Researcher: The target is a phage tail assembly chaperone-like domain-containing protein from Desulfovibrio: MAARASRLRAARDALLAATDKFMLADYPISSAELVEVKSYRQMLRDLPAQEGAPFDGGGDDTPWPAIPQL

The starting antibody Fv is: VH: QVQLQQSGADLVRPGASVKLSCTASGFTFTNYPMHWVKQRPEQGLEWIGRIKPKTGKTKYAPKFQDKATLTADTSSNTAYLQLSSLTSEDTAVYYCGRGNPMSSWGQGTTLTVSS VL: DIVMTQSQKLMSTSVGDRVSITCKASQIVGMFVAWYQQKPGQSPKPLIYLTSFRHTGVPDRFTGSGSGTDFTLTINNVQSDDLADYFCLQLFYGPNTFGAGTKLELK

Predicted complex (target, then binder):
């Protein structure tokens, strides 16, 4: 439980960090694409509190949100 | 146990349409995106698109935008790939897969388009 | 579309060797790279996701690395069971795109 929860948060934080650049005000991204990235990031933030968390701790059975497909 | 069972091999004529199925078991179908991938020996693996079963929202590779239609039936836990206006270029093995990235793959469906 | 280039189509190796399979993206894709193994007549099997995370049940001798545009799947202590085709995939920029594959065979 605690170890899986820590691994889930670590993997989730890595995905947030990988998408931080899209939040910069001057990043060249369309309004529609920005909405998708924001939604993805919010679903990532919500994942550890989702029913059934921490799942398998960020592995294959973790219900990762759909990647934006920019 | 996670399973994706795809429909059987199909032989069809040019100009027809076909609907391939992928039935899920062993997981909550609506929690995971479902992807479709085409494989040919000379062209390798090509991502067709994905569907979010809960909402029905789709994304397609541009190459497949006018060829493929993805649907999902949450009452039967089944994802579908419809291919229209078939040509010999559509002869391939088609896979469904669950997740981001695809962590579970179906066994594949061989489609042969021949006159 | 982002092109994922696996410059080596065929690699010959011996059991016990270390093999590195490379994949180069035509633009920066960050950490959103996965690796798959495929044996004849079988579906692809997931090995690595998010550049370096092993899929459940994948042996420690498979490691993924890389950043930006340059990605590597390394197989330490190659076993006969590792003889297969290997594909990289980028999955953040639409459309998702696969490398053309690298076949690993015994010398």
């Amino acid at each position: 439980m605690a170890a899986r929860a820590s691994r889930l948060r670590a993997a989730r934080d890595a995905l947030l960090a990988a998408t931080d650049k899209f939040m910069l005000a001057d990043y060249p991204i369309s309004s529609a694409e920005l909405v998708e990235v924001k939604s993805y990031r919010q679903m990532l933030r919500d994942l550890p509190a989702q029913e059934g968390a921490p799942f398998d701790g960020g592995g294959d059975d973790t219900p990762w949100p759909a990647i934006p497909q920019l | 146990q996670v399973q994706l069972q795809q429909s059987g091999a199909d032989l069809v004529r040019p100009g027809a349409s076909v609907k391939l199925s992928c039935t899920a078991s062993g997981f909550t179908f609506t929690n995971y995106p479902m992807h479709w991938v085409k494989q040919r020996p000379e062209q390798g693996l090509e991502w067709i698109g994905r569907i979010k079963p809960k909402t029905g929202k789709t994304k397609y590779a541009p190459k497949f935008q006018d060829k493929a239609t993805l649907t999902a039936d949450t009452s039967s836990n089944t994802a579908y790939l419809q291919l229209s206006s078939l040509t010999s270029e559509d002869t391939a093995v088609y896979y469904c897969g669950r997740g981001n990235p695809m962590s579970s793959w179906g066994q594949g469906t061989t489609l042969t388009v021949s006159s | 579309d982002i092109v994922m280039t696996q410059s080596q189509k065929l690699m010959s190796t011996s059991v016990g060797d270390r093999v590195s399979i490379t994949c180069k993206a035509s633009q920066i894709v960050g950490m959103f790279v996965a690796w798959y193994q495929q044996k004849p007549g079988q579906s692809p099997k997931p090995l690595i996701y998010l550049t370096s995370f092993r899929h459940t049940g994948v042996p420690d001798r498979f490691t993924g690395s890389g950043s930006g545009t340059d990605f590597t799947l390394t197989i330490n202590n190659v076993q006969s069971d590792d003889l297969a085709d290997y594909f990289c995939l980028q999955l953040f920029y639409g459309p998702n795109t696969f490398g053309a594959g690298t076949k690993l065979e015994l010398k």

Where do they meet?

Modeller: On a helical face that includes L15, A18 and F22, and along the loop from G58 to L70, which carries the acidic D60 and D61. Target residues have no prefix, H: and L: mark the heavy and light chains, and numbering runs sequentially along each chain. All structures and binding effects here are computed, not measured. Each mutant is compared with the template, the best design so far.

Researcher: What happens to binding if we go with H:K52S and H:R98E?

Modeller: It is predicted to weaken. H:K52 rests against A66, while H:R98 forms a salt bridge with D61 and a hydrogen bond to the D60 backbone. The mutant cannot be placed reliably. Glutamate would plausibly repel those aspartates, but either mutation could contribute.

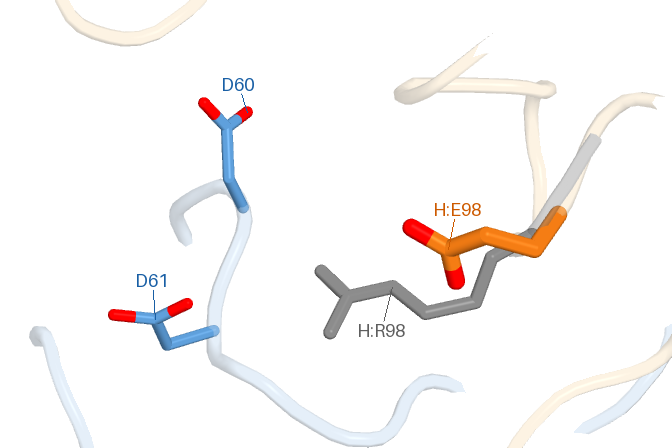
H:R98E beside D60 and D61, with the old side chain gray, the new one orange and target residues blue. Each close-up shows one of several predicted models, with close polar atoms joined by dashes; a bond that most other predictions lack is treated as absent in the text.

Researcher: How does H:Y32S look?

Modeller: Poor; predicted binding deteriorates. The tyrosine lies against D61 and P63 and hydrogen-bonds to the D61 backbone. Serine probably lacks the reach and surface to do this, though the mutant's placement is uncertain.

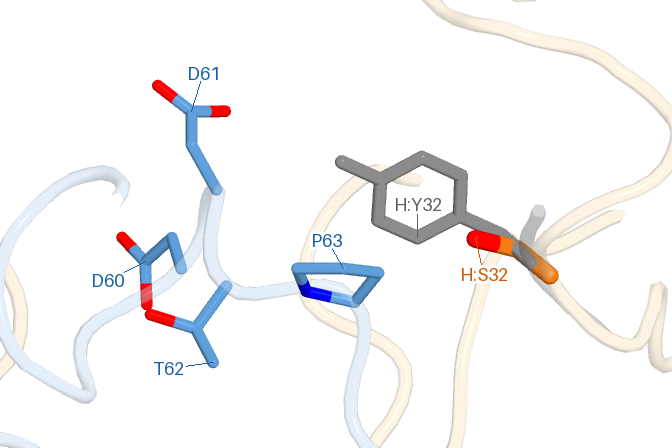
H:Y32S laid onto the template's pose, near D60 to P63.

Researcher: Would L:L50I with L:G94S be expected to raise or lower binding?

Modeller: Neither, most likely. Isoleucine touches L15 as leucine does. Serine gives up glycine's backbone hydrogen bond with L70 and settles against Q69, perhaps an even exchange.

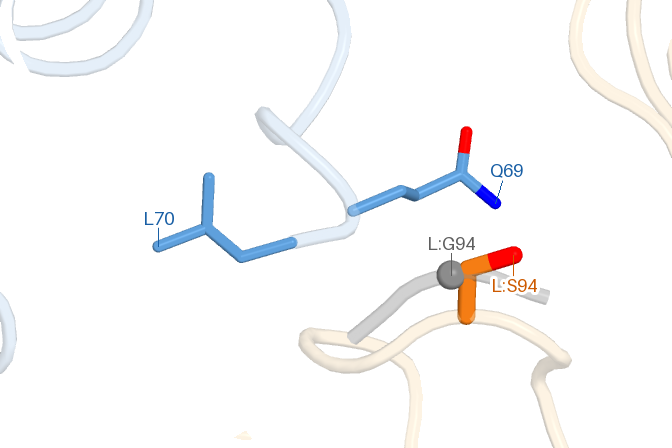
L:G94S with Q69 and L70.

Researcher: What happens with H:P101F?

Modeller: Predicted binding improves greatly. The proline in heavy CDR3 has no lasting contact, whereas phenylalanine meets W64, and neighbouring H:N100 gains a hydrogen bond to the I67 backbone. The ring probably covers hydrophobic surface that proline leaves open. This becomes the template.

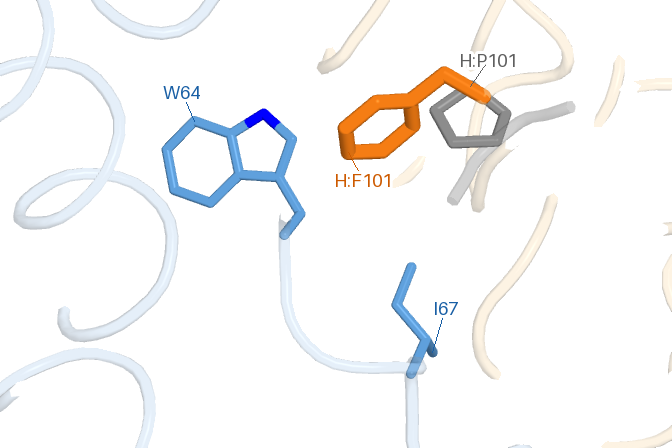
H:P101F with W64 and I67.

Researcher: How do H:Y32I and H:R98N look together?

Modeller: Unfavorable, with weaker binding predicted. Isoleucine still touches D61 but loses the hydrogen bond and P63. Asparagine, short and neutral, only grazes D60 and cannot replace the salt bridge. The antibody shifts, suggesting that these positions together help anchor it.

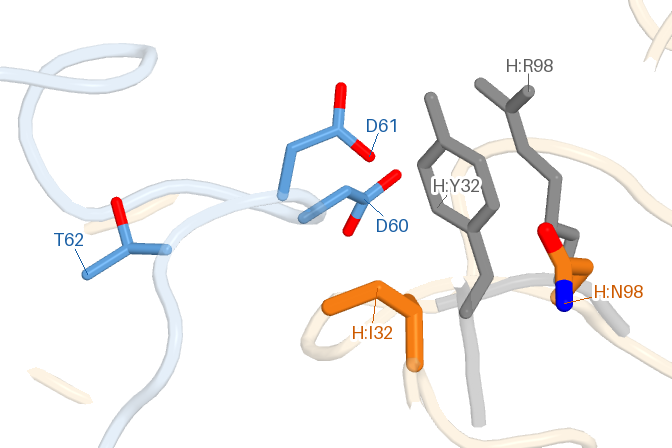
H:Y32I and H:R98N near D60, D61 and T62, with the old binder laid onto the new pose.

Researcher: Would H:Y32G with L:F92E raise or lower it?

Modeller: Lower it, the prediction says. Glycine loses the hold on D61 and P63. L:F92, in light CDR3, nestles among T19, F22, I67, P68 and L70; glutamate swaps all that for a salt bridge with K21. An exposed charge pair seems inadequate compensation for the combined losses.

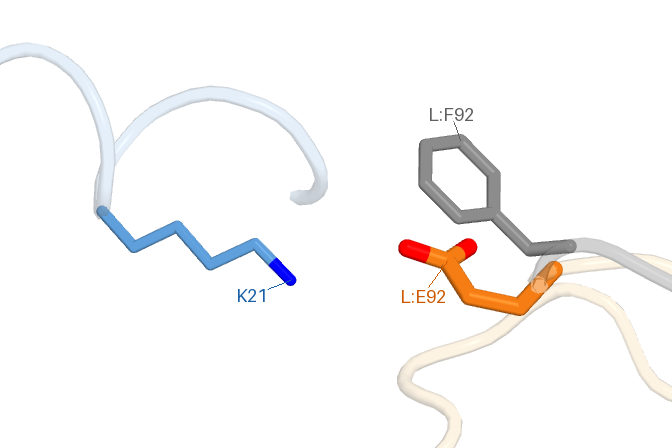
L:F92E with K21, the old binder laid onto the new pose.

Researcher: What if we go with H:N31F and L:Y93N?

Modeller: Binding is expected to weaken. Phenylalanine sits against P63, which H:N31 only brushes. But replacing L:Y93 removes a hydrogen bond to K21 and packing against F22, leaving a faint touch on L70. That loss may outweigh the gain, though neither mutation is seen alone.

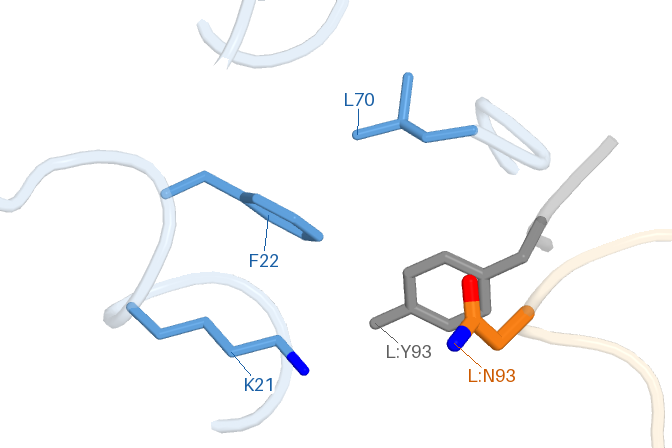
L:Y93N with K21, F22 and L70.

Researcher: How about H:S103L with L:M31L?

Modeller: Promising: predicted binding improves. H:L103 stays against D60, and L:L31 reaches A18 as well as A14. D60 loses its hydrogen bond with L:H55 but gains one with H:S104 and a salt bridge with H:R98. Either the helix packing or this rearrangement could be responsible. Both mutations enter the template.

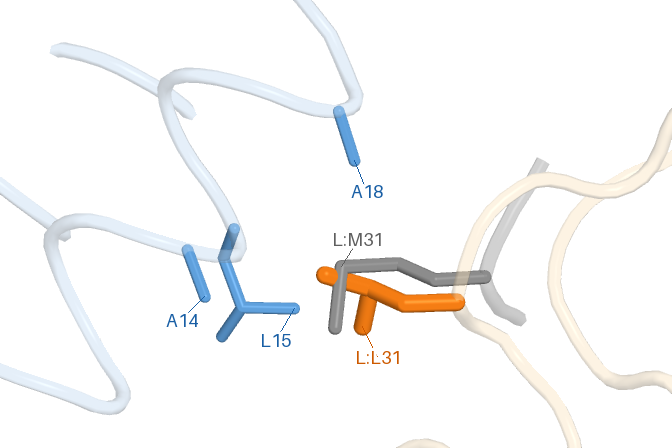
L:M31L with A14, L15 and A18.

Researcher: Should H:N100T raise or lower binding?

Modeller: Lower it, by prediction. Asparagine hydrogen-bonds to the P65 and I67 backbone and touches A66 and I67. Threonine bonds to the W64 and P65 backbone instead and touches W64 and I67. These contacts don't explain the drop; its branching close to the backbone may fit awkwardly.

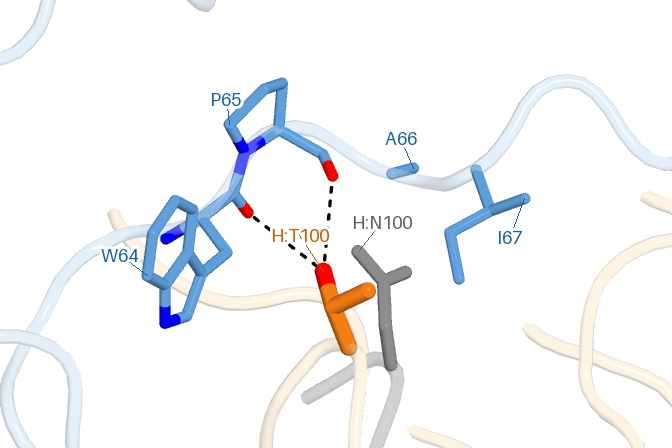
H:N100T beside W64 to I67.

Researcher: What happens with H:N100A and L:L31A?

Modeller: Predicted binding improves. H:A100 keeps only the I67 contact, and L:A31 lets go of A14 and scarcely reaches A18. L:Y93 also loses K21 and F22. However, H:F101 now reaches L15 and I67, and L:F32 meets T19. Smaller side chains may let these rings settle closer, though the credit can't be divided. Both are carried forward.

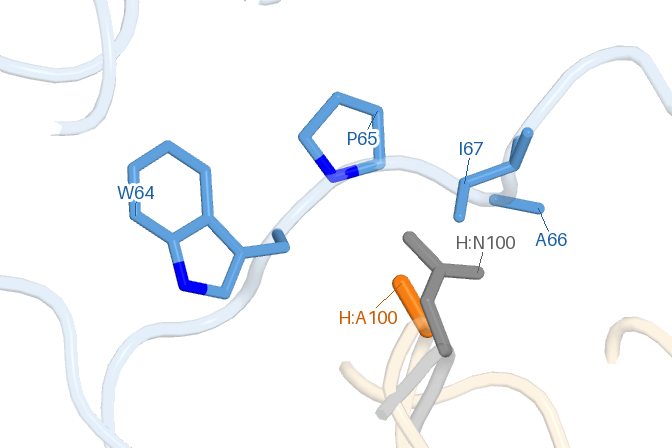
H:N100A beside W64 to I67.

Researcher: How does H:M102L with L:G94S look?

Modeller: Unremarkable, with predicted binding about unchanged. Neither residue at H:102 keeps contact with the target. Serine leans on Q69, where glycine only skims Q69 and L70. New hydrogen bonds from L:Y49 and L:R54 to R7 bring no evident net benefit.

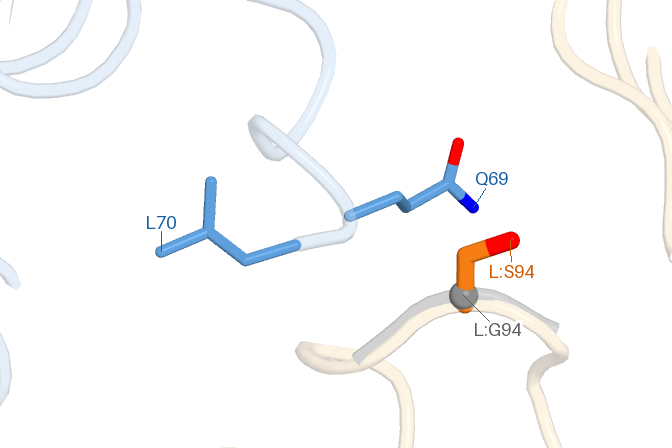
L:G94S with Q69 and L70.

Researcher: Would H:A100T be expected to raise or lower binding?

Modeller: Lower it sharply. Threonine keeps I67, adds W64 and again bonds to the W64 and P65 backbone, while L:N96 loses its packing on Q69. Having trailed both asparagine and alanine, it is probably the wrong shape here. Extra hydrogen bonds need not pay, since polar groups must shed water to form them.

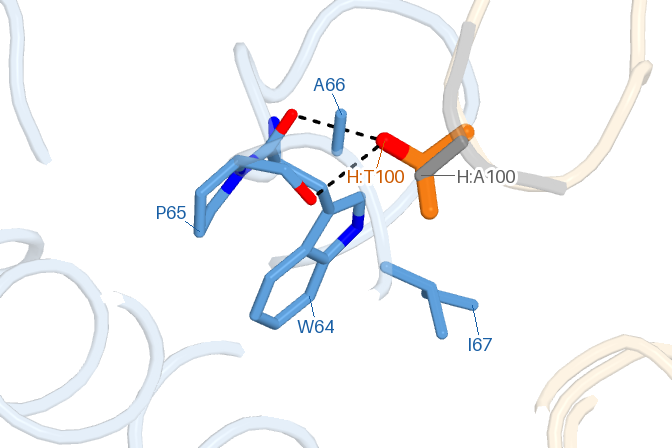
H:A100T beside W64 to I67.

Researcher: What happens with L:G94S alone?

Modeller: Nothing really; predicted binding is roughly unchanged. Serine turns glycine's light touch into packing against Q69, with no other contact changes. Either small residue appears acceptable.

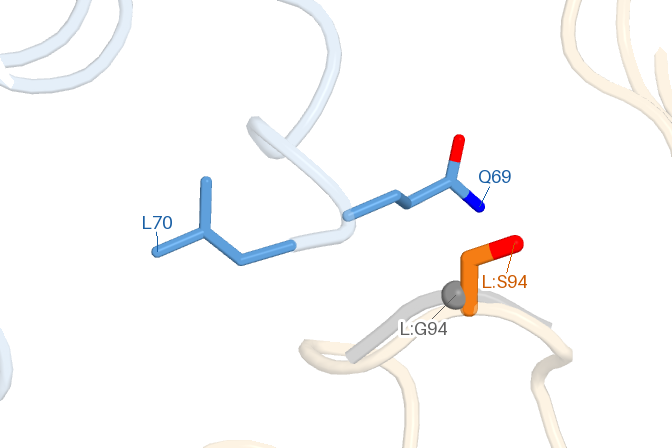
L:G94S alone, with Q69 and L70.

Researcher: And how does L:L50I look alone?

Modeller: Good: binding is predicted to improve. This light CDR2 residue keeps A11 and L15 but trades A14 for W64, so it spans helix and loop. Nearby, L:Y49 hydrogen-bonds to R7, and L:F53 meets R7 and A10. Its earlier pairing with L:G94S was neutral, so the benefit may depend on the changed surroundings. It joins the template.

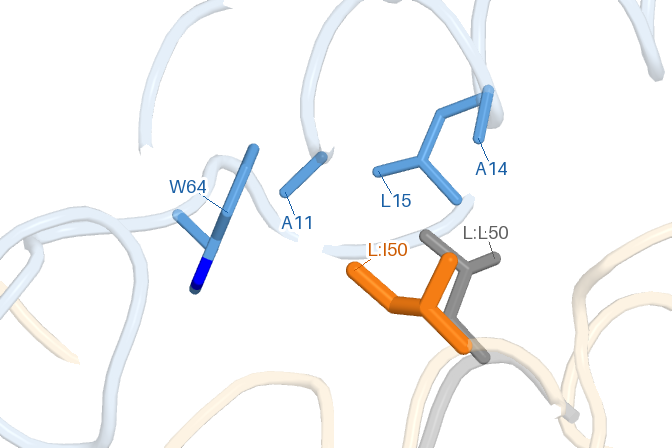
L:L50I with A11, A14, L15 and W64.

Researcher: Would H:S104N raise or lower binding?

Modeller: Neither, as modelled. Asparagine preserves serine's hydrogen bond to D60 and also presses against it, while H:R98 loses its packing there. Either polar side chain seems to serve.

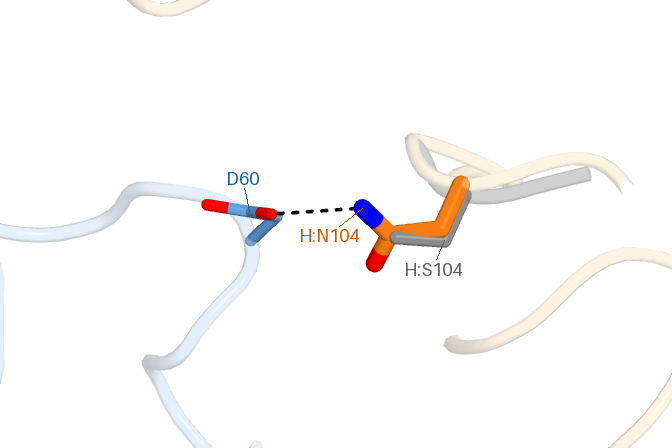
H:S104N with D60.

Researcher: What if we go with H:F101P and L:A31M?

Modeller: Predicted binding gets much weaker. Both restore starting residues. Proline keeps W64 but loses L15 and I67, and methionine touches A18 instead of A14. The H:R98 salt bridge with D61 also goes. Given its earlier solo gain, losing the phenylalanine is the likelier cause, though methionine may contribute.

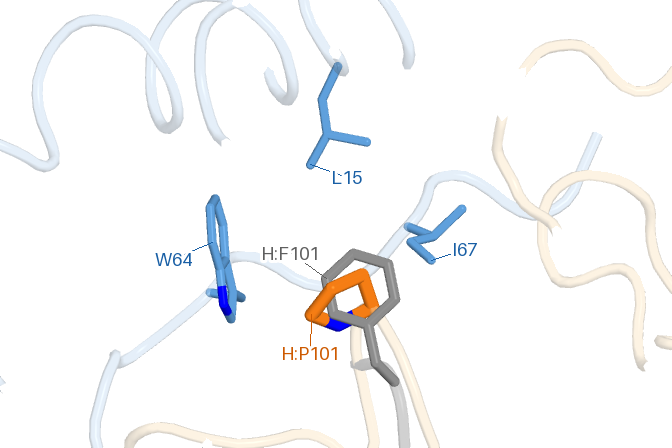
H:F101P with L15, W64 and I67.

Researcher: How does H:R50G with H:R98K look?

Modeller: Neutral, with little change in predicted binding. Glycine drops the H:R50 hydrogen bond to Q69. Lysine loses the D61 salt bridge but retains the salt bridge and backbone hydrogen bond with D60. Keeping a positive charge there may be enough.

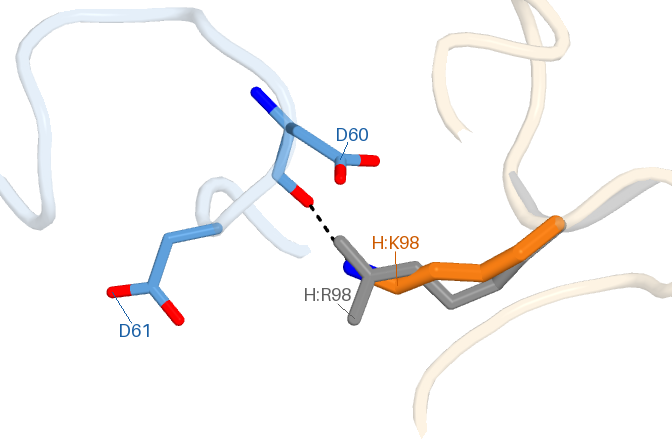
H:R98K with D60 and D61.

Researcher: Which design comes out best overall?

Modeller: The one carrying H:N100A, H:P101F, H:S103L, L:M31A and L:L50I. It is predicted to bind far better than the start, with a confidently modelled interface: VH: QVQLQQSGADLVRPGASVKLSCTASGFTFTNYPMHWVKQRPEQGLEWIGRIKPKTGKTKYAPKFQDKATLTADTSSNTAYLQLSSLTSEDTAVYYCGRGAFMLSWGQGTTLTVSS VL: DIVMTQSQKLMSTSVGDRVSITCKASQIVGAFVAWYQQKPGQSPKPLIYITSFRHTGVPDRFTGSGSGTDFTLTINNVQSDDLADYFCLQLFYGPNTFGAGTKLELK

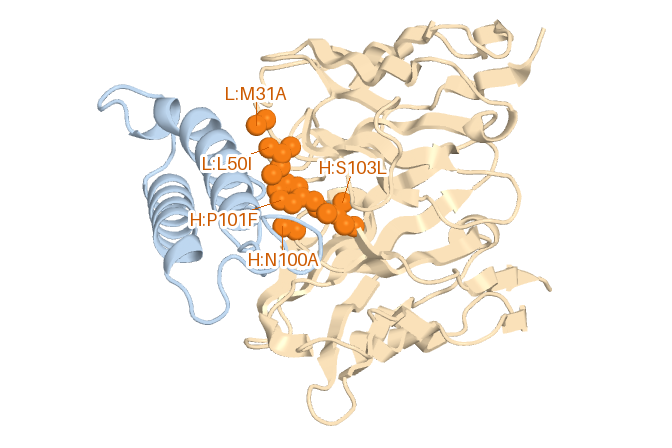
The final complex, with the target pale blue, the binder pale orange and side chains that differ from the start as orange spheres.

Researcher: What does this target want from a binder?

Modeller: The predictions favor covering the hydrophobic surface at L15, W64 and I67 with an aromatic ring at H:101 and isoleucine at L:50, while L:F92 sits among F22, P68 and L70. At the acidic loop they favor tyrosine at H:32, a positive charge at H:98 and a hydrogen-bond donor at H:104. Alanines at H:100 and L:31 are favored as a pair, and leucine at H:103 is supported only alongside another mutation. L:94 and H:102 tolerate the modest changes tried.

They disfavor threonine at H:100, proline at H:101 and shrinking H:Y32. On evidence from paired mutations, they also argue against removing the positive charge at H:98, or replacing the rings at L:92 and L:93 with polar side chains.